User: How does this nanobody sit on its target, a DUF3224 domain-containing protein from Streptomycetaceae?

Target: MNRHVTGTFTFASWEENTSAEAEGGAKLGRASVANTFTGAVEAAGAVEYALVYTSPTEGVFCGYEHLTGSVEGRAGAFVIEHRGRFSGDTVHCALTVVPGSGSGELAGITGGGSFIARQGEPTTTYALDYHLG

Starting nanobody: DVQLVESGGGVVQPGGSLRLSCVASGYDSYGIQFGWYRQAPGKEREKVAHIAGMGRAFYADSAKGRFTISRDESKNTVYLQMNSLRPEDTAAYYCRARDSSTNEYYWGQGTLVTVSS

Predicted structure:
């Protein structure tokens, strides 16, 4: 069963630290972020990011987010990969459901999606295309 | 050492607008998280807004829909645009920076906002 759904998320916390840096070079950071998802996905998310800053406003990131809650009323948990970039005031992120990560009524979930976040926006809209079965 | 200098405070009528500025210097600009806090007389300092990593913004419930935080890296300046001001927004407003490399917090001296009713 293939579904295309949308919703929003916000973060409740963002704990970020520098892991490594070189004079005149890129800076590697890590962040632990707590998210709240609403809409088709209603879940608590915990994401661990690795971030590379190539300037104060430019960089790339990847991470994994563990989600616990429901997708269109089906209860369970699953993991999504985040892979993206930020430039100026905009973040672009591709999302991929990690195969084999689903549990409960979400066992066997696969799929992917995206979000775009802009500086100053209080919530972020996501899109997700997923499969169950 | 990070230095933060706020400006833009003043006296304004209810429903008015102000833009606060925080000029920052003396920092490695990567991974610094800036925010605005406020403290009314007799109250604890509270977060109003902050810019987290990747430029992601957080707003307190009291600020959502009325205030906007932004950062202009070319001017080393963080702004708080405050619209639809209310008497309960009267407070000293402080810029805060957190350096993710050192785990140090830095505060400005504050700028006073008075919304007269």

Model: Its CDR2 lies across the target's strands, with binder M54 in a hydrophobic patch including target W14, F61 and F86. CDR1 meets target K27 and Y53 through P56, while CDR3 hydrogen-bonds to target E16 through T18. Numbering is sequential along each chain, not by antibody convention. All structures and binding outcomes here are predicted, not measured.

User: Binder D28 forms a salt bridge with target K27, near E21. Is D28N a help, a hindrance or neither?

Model: Neither, by prediction, so the start remains the incumbent, our best design so far. N28 has no lasting contact. Losing attraction to the lysine may offset relieving repulsion from the glutamate.

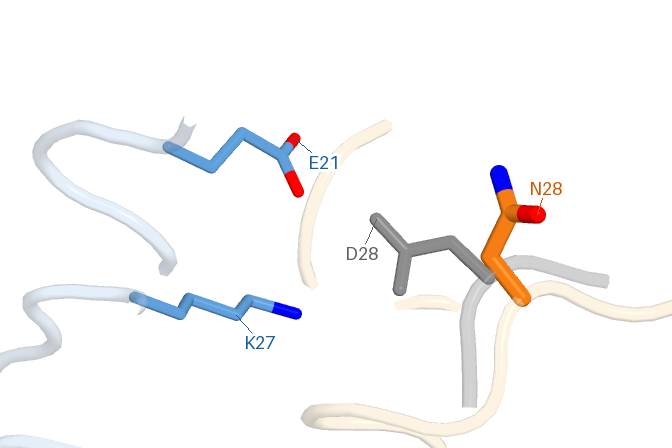
D28N beside target E21 and K27, with the old side chain gray, the new orange and target residues blue. Dashes in these pictures mark polar contacts in a single prediction; a bond that most other predictions lack is treated as absent in the text.

User: Binder S29 grazes target P56, G53 grazes W14, E16 and Y53, and S100 hydrogen-bonds to T18. How do D28E, S29W, G53R and S100N together alter the interaction?

Model: The predicted interaction is diminished. R53 hydrogen-bonds to target Y53 and P56, and W29 adds little. E28 loses the salt bridge and N100 the bonds to target T18, which may outweigh the gain.

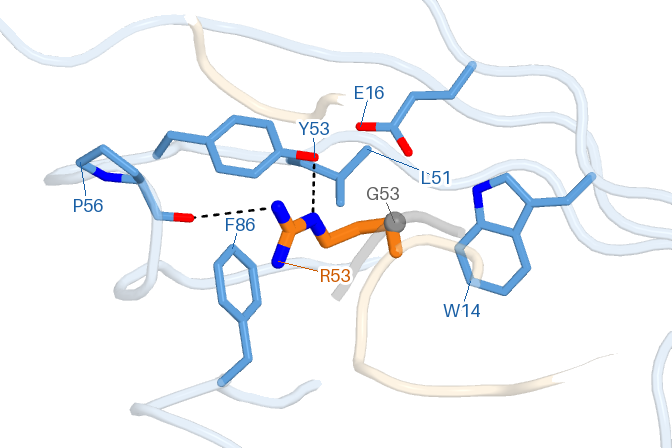
G53R among target W14, E16, Y53 and P56.

User: Binder F58 rests against target F11. Is it true that F58N leaves binding unaffected?

Model: No, predicted binding rises greatly, making this variant the incumbent. N58 still touches target F11 and now hydrogen-bonds to its backbone. An amide probably suits this strand because it can satisfy an exposed backbone group, which a phenyl ring cannot.

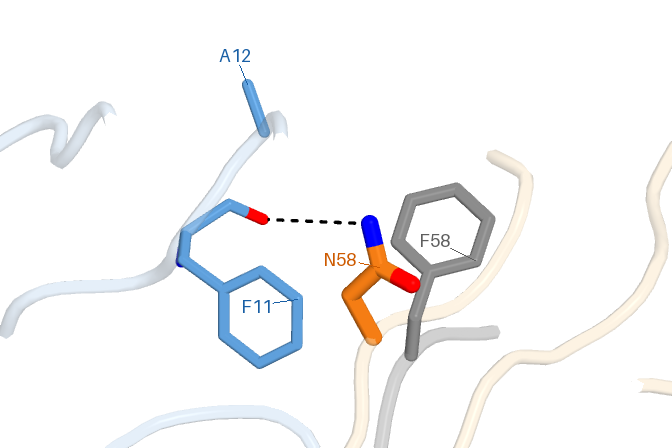
F58N beside target F11 and A12.

User: Binder S100 touches target N17 and pairs backbones with T18. Is S100V likely to reinforce the interaction?

Model: No, it is predicted to undermine it severely. V100 trades both contacts for one with target E16. A branched, nonpolar side chain may fit this polar stretch poorly.

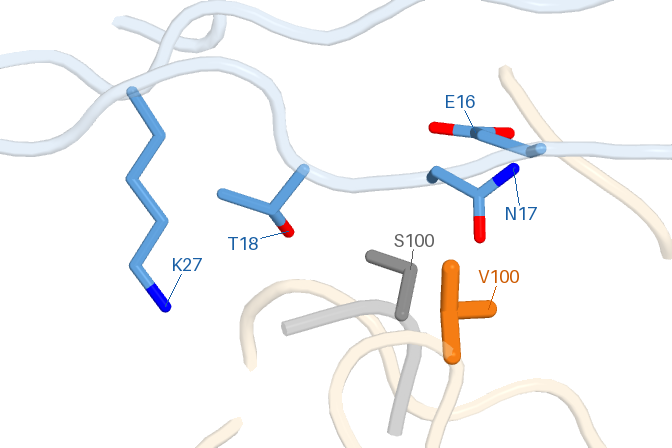
S100V near target E16, N17 and T18.

User: Binder S101 hydrogen-bonds to target T18, E21 and K27. Which binds more tightly, S101D or the incumbent?

Model: Neither; they are predicted to be equivalent, so S101 stays. D101 keeps the bond to target T18 and forms a salt bridge with K27, but repulsion from E21 may cancel the benefit.

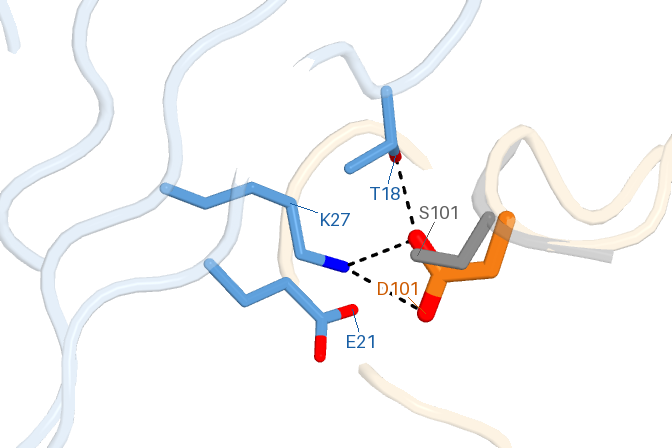
S101D with target T18, E21 and K27.

User: Binder G31 only brushes target E16 and Y53. Does G31K strengthen binding?

Model: No, modelled binding gets weaker. K31 gains a salt bridge with target E21, but binder S100 loses its contact with target N17 and backbone pairing with T18. Accommodating lysine may displace CDR3.

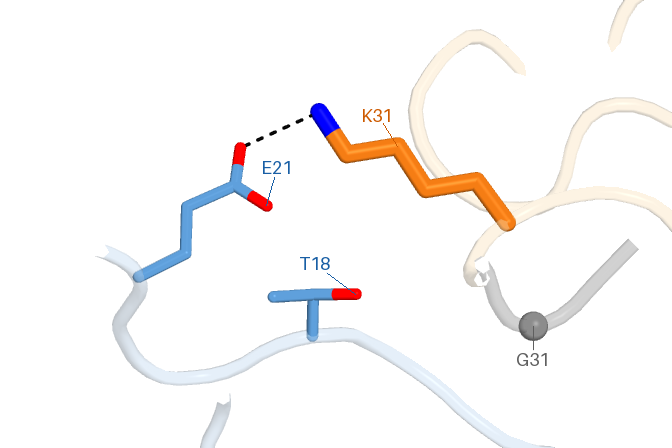
G31K near target T18 and E21, with the old binder laid onto the new pose.

User: Binder A52 touches target W14. What is your verdict on A52T?

Model: A predicted help, and it joins the incumbent. T52 reaches both target F11 and W14, so its modest extra bulk probably fills space beside these rings.

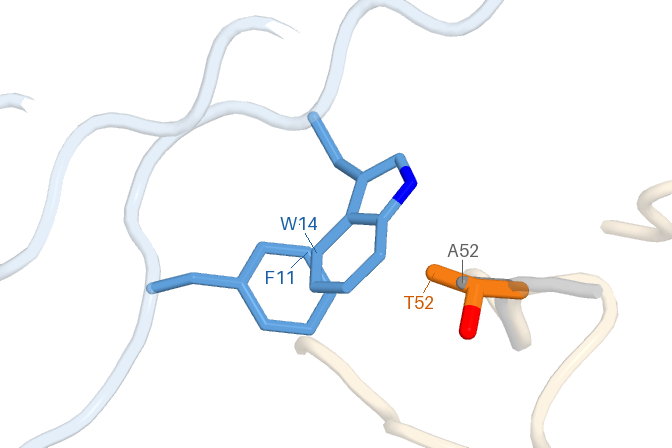
A52T beside target F11 and W14.

User: Binder Y30, Y59 and S100 hydrogen-bond to target T54, G120 and T18 respectively, while binder N103 skims target N17. State how Y30F, Y59D, S100H and N103D alter the interaction.

Model: The computed interaction is diminished. F30 keeps its ring contacts, but those hydrogen bonds go, and H100 bonds to target E16 instead. Neither aspartate finds a stable partner. Any of these changes could contribute.

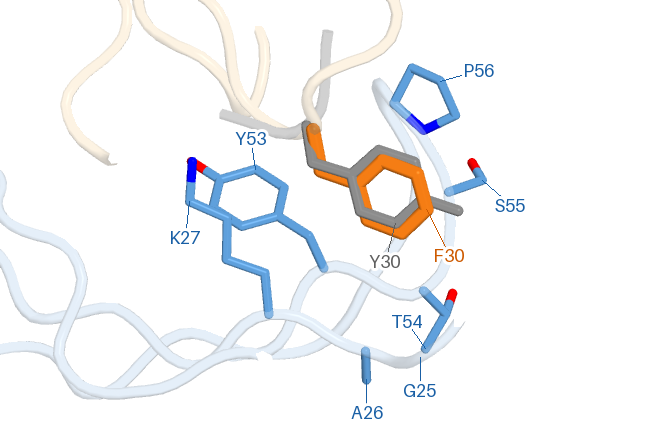
Y30F against target K27 and Y53 through P56.

User: Binder Y30 lies along target Y53 through P56, T52 meets F11 and W14, G53 skims Y53 and P56, and S100 holds T18. Would Y30S, T52A, G53S and S100T leave binding unaffected?

Model: No, binding is expected to drop. S53 adds hydrogen bonds to target E16 and Y53, and T100 keeps those to target T18. However, S30 retains only target K27 and A52 loses target F11, so reduced packing is a plausible cause.

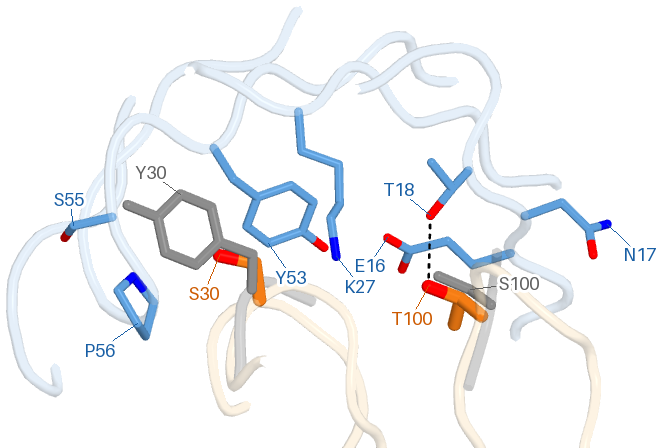
Y30S and S100T with target N17, T18, K27 and Y53.

User: Binder R56 lies against target F9, F11 and W14. Binder A57 and Y59 contact target G120, and binder R98 hydrogen-bonds to target E16 and N17. Are R56M, A57F, Y59F and R98Y likely to reinforce the interaction?

Model: Yes, it is predicted to be reinforced, and all four enter the incumbent. M56 keeps the aromatic neighbours and adds target V91, F115 and A117, while F57 spreads over target R118, E121 and T123. F59 still touches target P122, and Y98 only grazes target E16. Broader packing may outweigh the lost hydrogen bonds, though this variant isolates no single mutation.

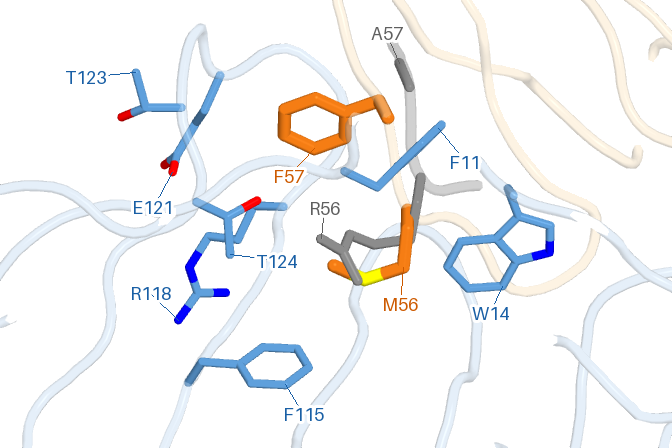
R56M and A57F among target F11, W14, F115, R118, E121 and T123.

User: Binder M54 nestles among target W14, L51, F61 and F86. Compare M54V with the incumbent: which binds more tightly?

Model: The predictions look equivalent, so M54 stays. V54 keeps those neighbours and adds target Y53 and V91, suggesting that either hydrophobic shape serves this patch.

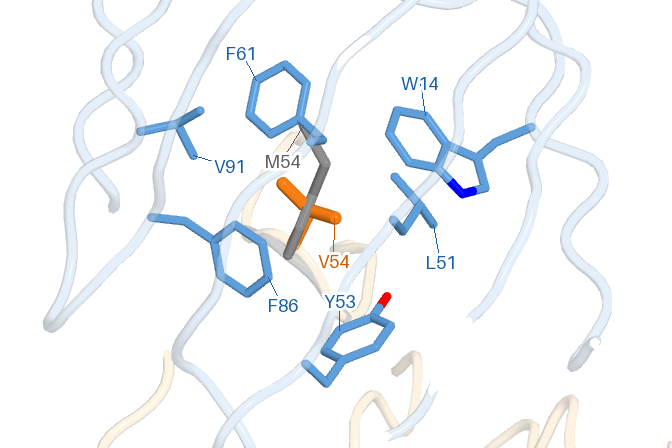
M54V among target W14, L51, F61 and F86.

User: Binder M56 sits in the target's aromatic cluster, F57 covers target R118, N58 bonds to target F11 and F59 touches target P122. Do M56N, F57K, N58I and F59Y strengthen binding?

Model: No, predicted binding gets far weaker, and the pose shifts. N56 keeps only target F11 and W14, K57 moves to target Q119, I58 loses the backbone bond and Y59 disengages. Losing packing and polar anchoring together probably unsettles CDR2.

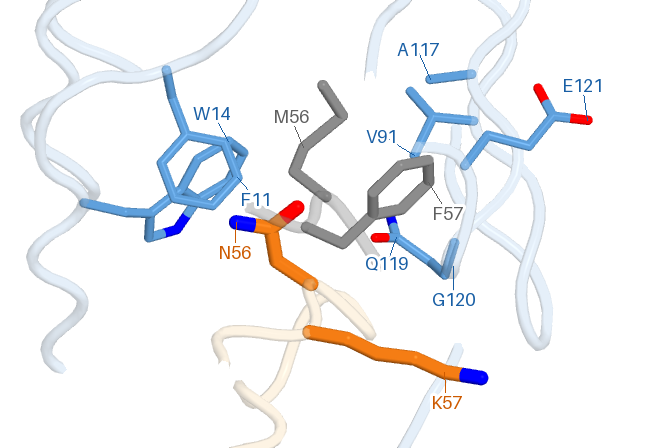
M56N and F57K near target F11, W14 and Q119.

User: Binder F57 spans target R118, E121 and T123. Does F57I help, hinder or do neither?

Model: It hinders predicted binding. I57 leaves those residues, touches target Q119 and bonds through its backbone to target T10. A flat ring probably covers this surface better than a branched chain.

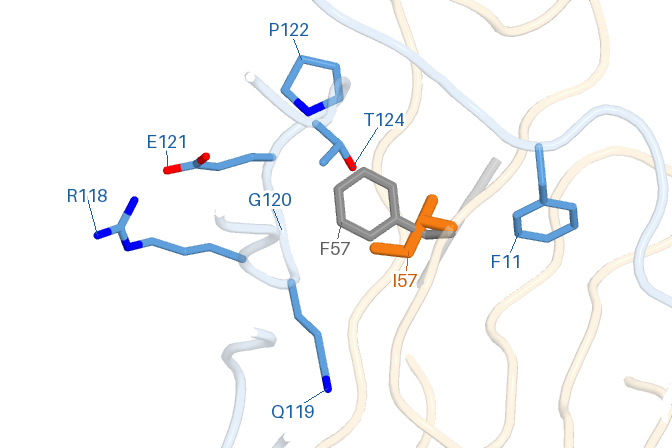
F57I beside target R118, Q119 and E121.

User: Binder Y30 leans on target K27 and Y53 through P56. How does Y30W alter the interaction?

Model: It leaves the modelled strength essentially unaltered, so Y30 stays. W30 keeps those contacts and reaches target G25 and A26. Tyrosine may already cover the useful surface.

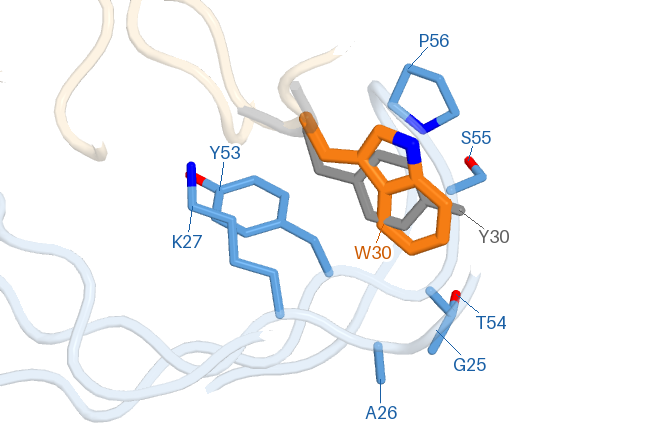
Y30W with target G25, A26, K27 and Y53.

User: Binder G55 lightly touches target V91 and Q119. Is it true that G55D makes no difference?

Model: No, computed binding drops. D55 hydrogen-bonds to target Q119, while binder R71 loses contact with target T57. Placing a charge beside the hydrophobic patch may be costly, or the loop may need glycine's flexibility; the contacts don't settle it.

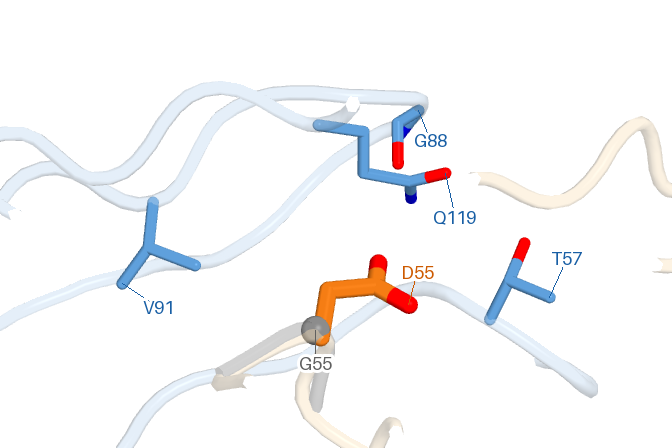
G55D near target T57, V91 and Q119.

User: Binder Y30, T52 and F59 rest on target K27, W14 and P122 respectively, and binder G53 brushes target Y53 and F86. Are Y30F, T52I, G53N and F59A likely to reinforce binding?

Model: No, they are predicted to undermine it greatly. No reliable pose emerges, so contacts cannot explain the result.

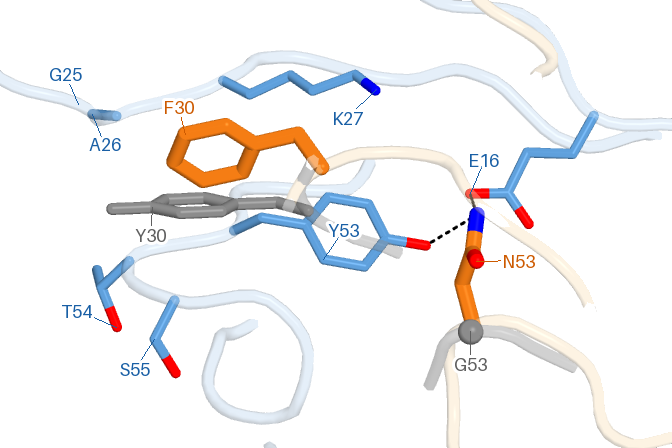
Y30F and G53N with target E16, K27 and Y53.

User: Which design is best overall?

Model: The incumbent carrying A52T, R56M, A57F, F58N, Y59F and R98Y. It is predicted to bind far better than the start, with a confidently modelled interface.

Final design: DVQLVESGGGVVQPGGSLRLSCVASGYDSYGIQFGWYRQAPGKEREKVAHITGMGMFNFADSAKGRFTISRDESKNTVYLQMNSLRPEDTAAYYCRAYDSSTNEYYWGQGTLVTVSS

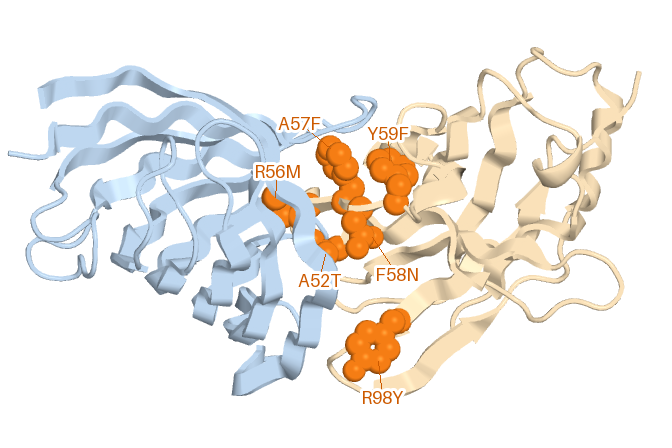
The final complex, with the target pale blue, the binder pale orange and side chains that differ from the start as orange spheres.

User: What does this target want from a binder?

Model: The predictions favor a CDR2 fitted around target F11 and W14. Single mutations support asparagine at binder position 58 for the backbone hydrogen bond, threonine at 52 beside the rings, and phenylalanine over isoleucine at 57. Methionine or valine serves at 54. Methionine at 56 looks suitable, though it appears only in combined changes.

On the flanks, they favor tyrosine or tryptophan at binder position 30 and serine at 100, against target N17 and T18. They disfavor valine at 100, lysine or aspartate replacing the glycines at 31 and 55 respectively, and stripping several CDR2 contacts at once. An added salt bridge or hydrogen bond is no assurance of better predicted binding when it brings like charges together or costs existing contacts.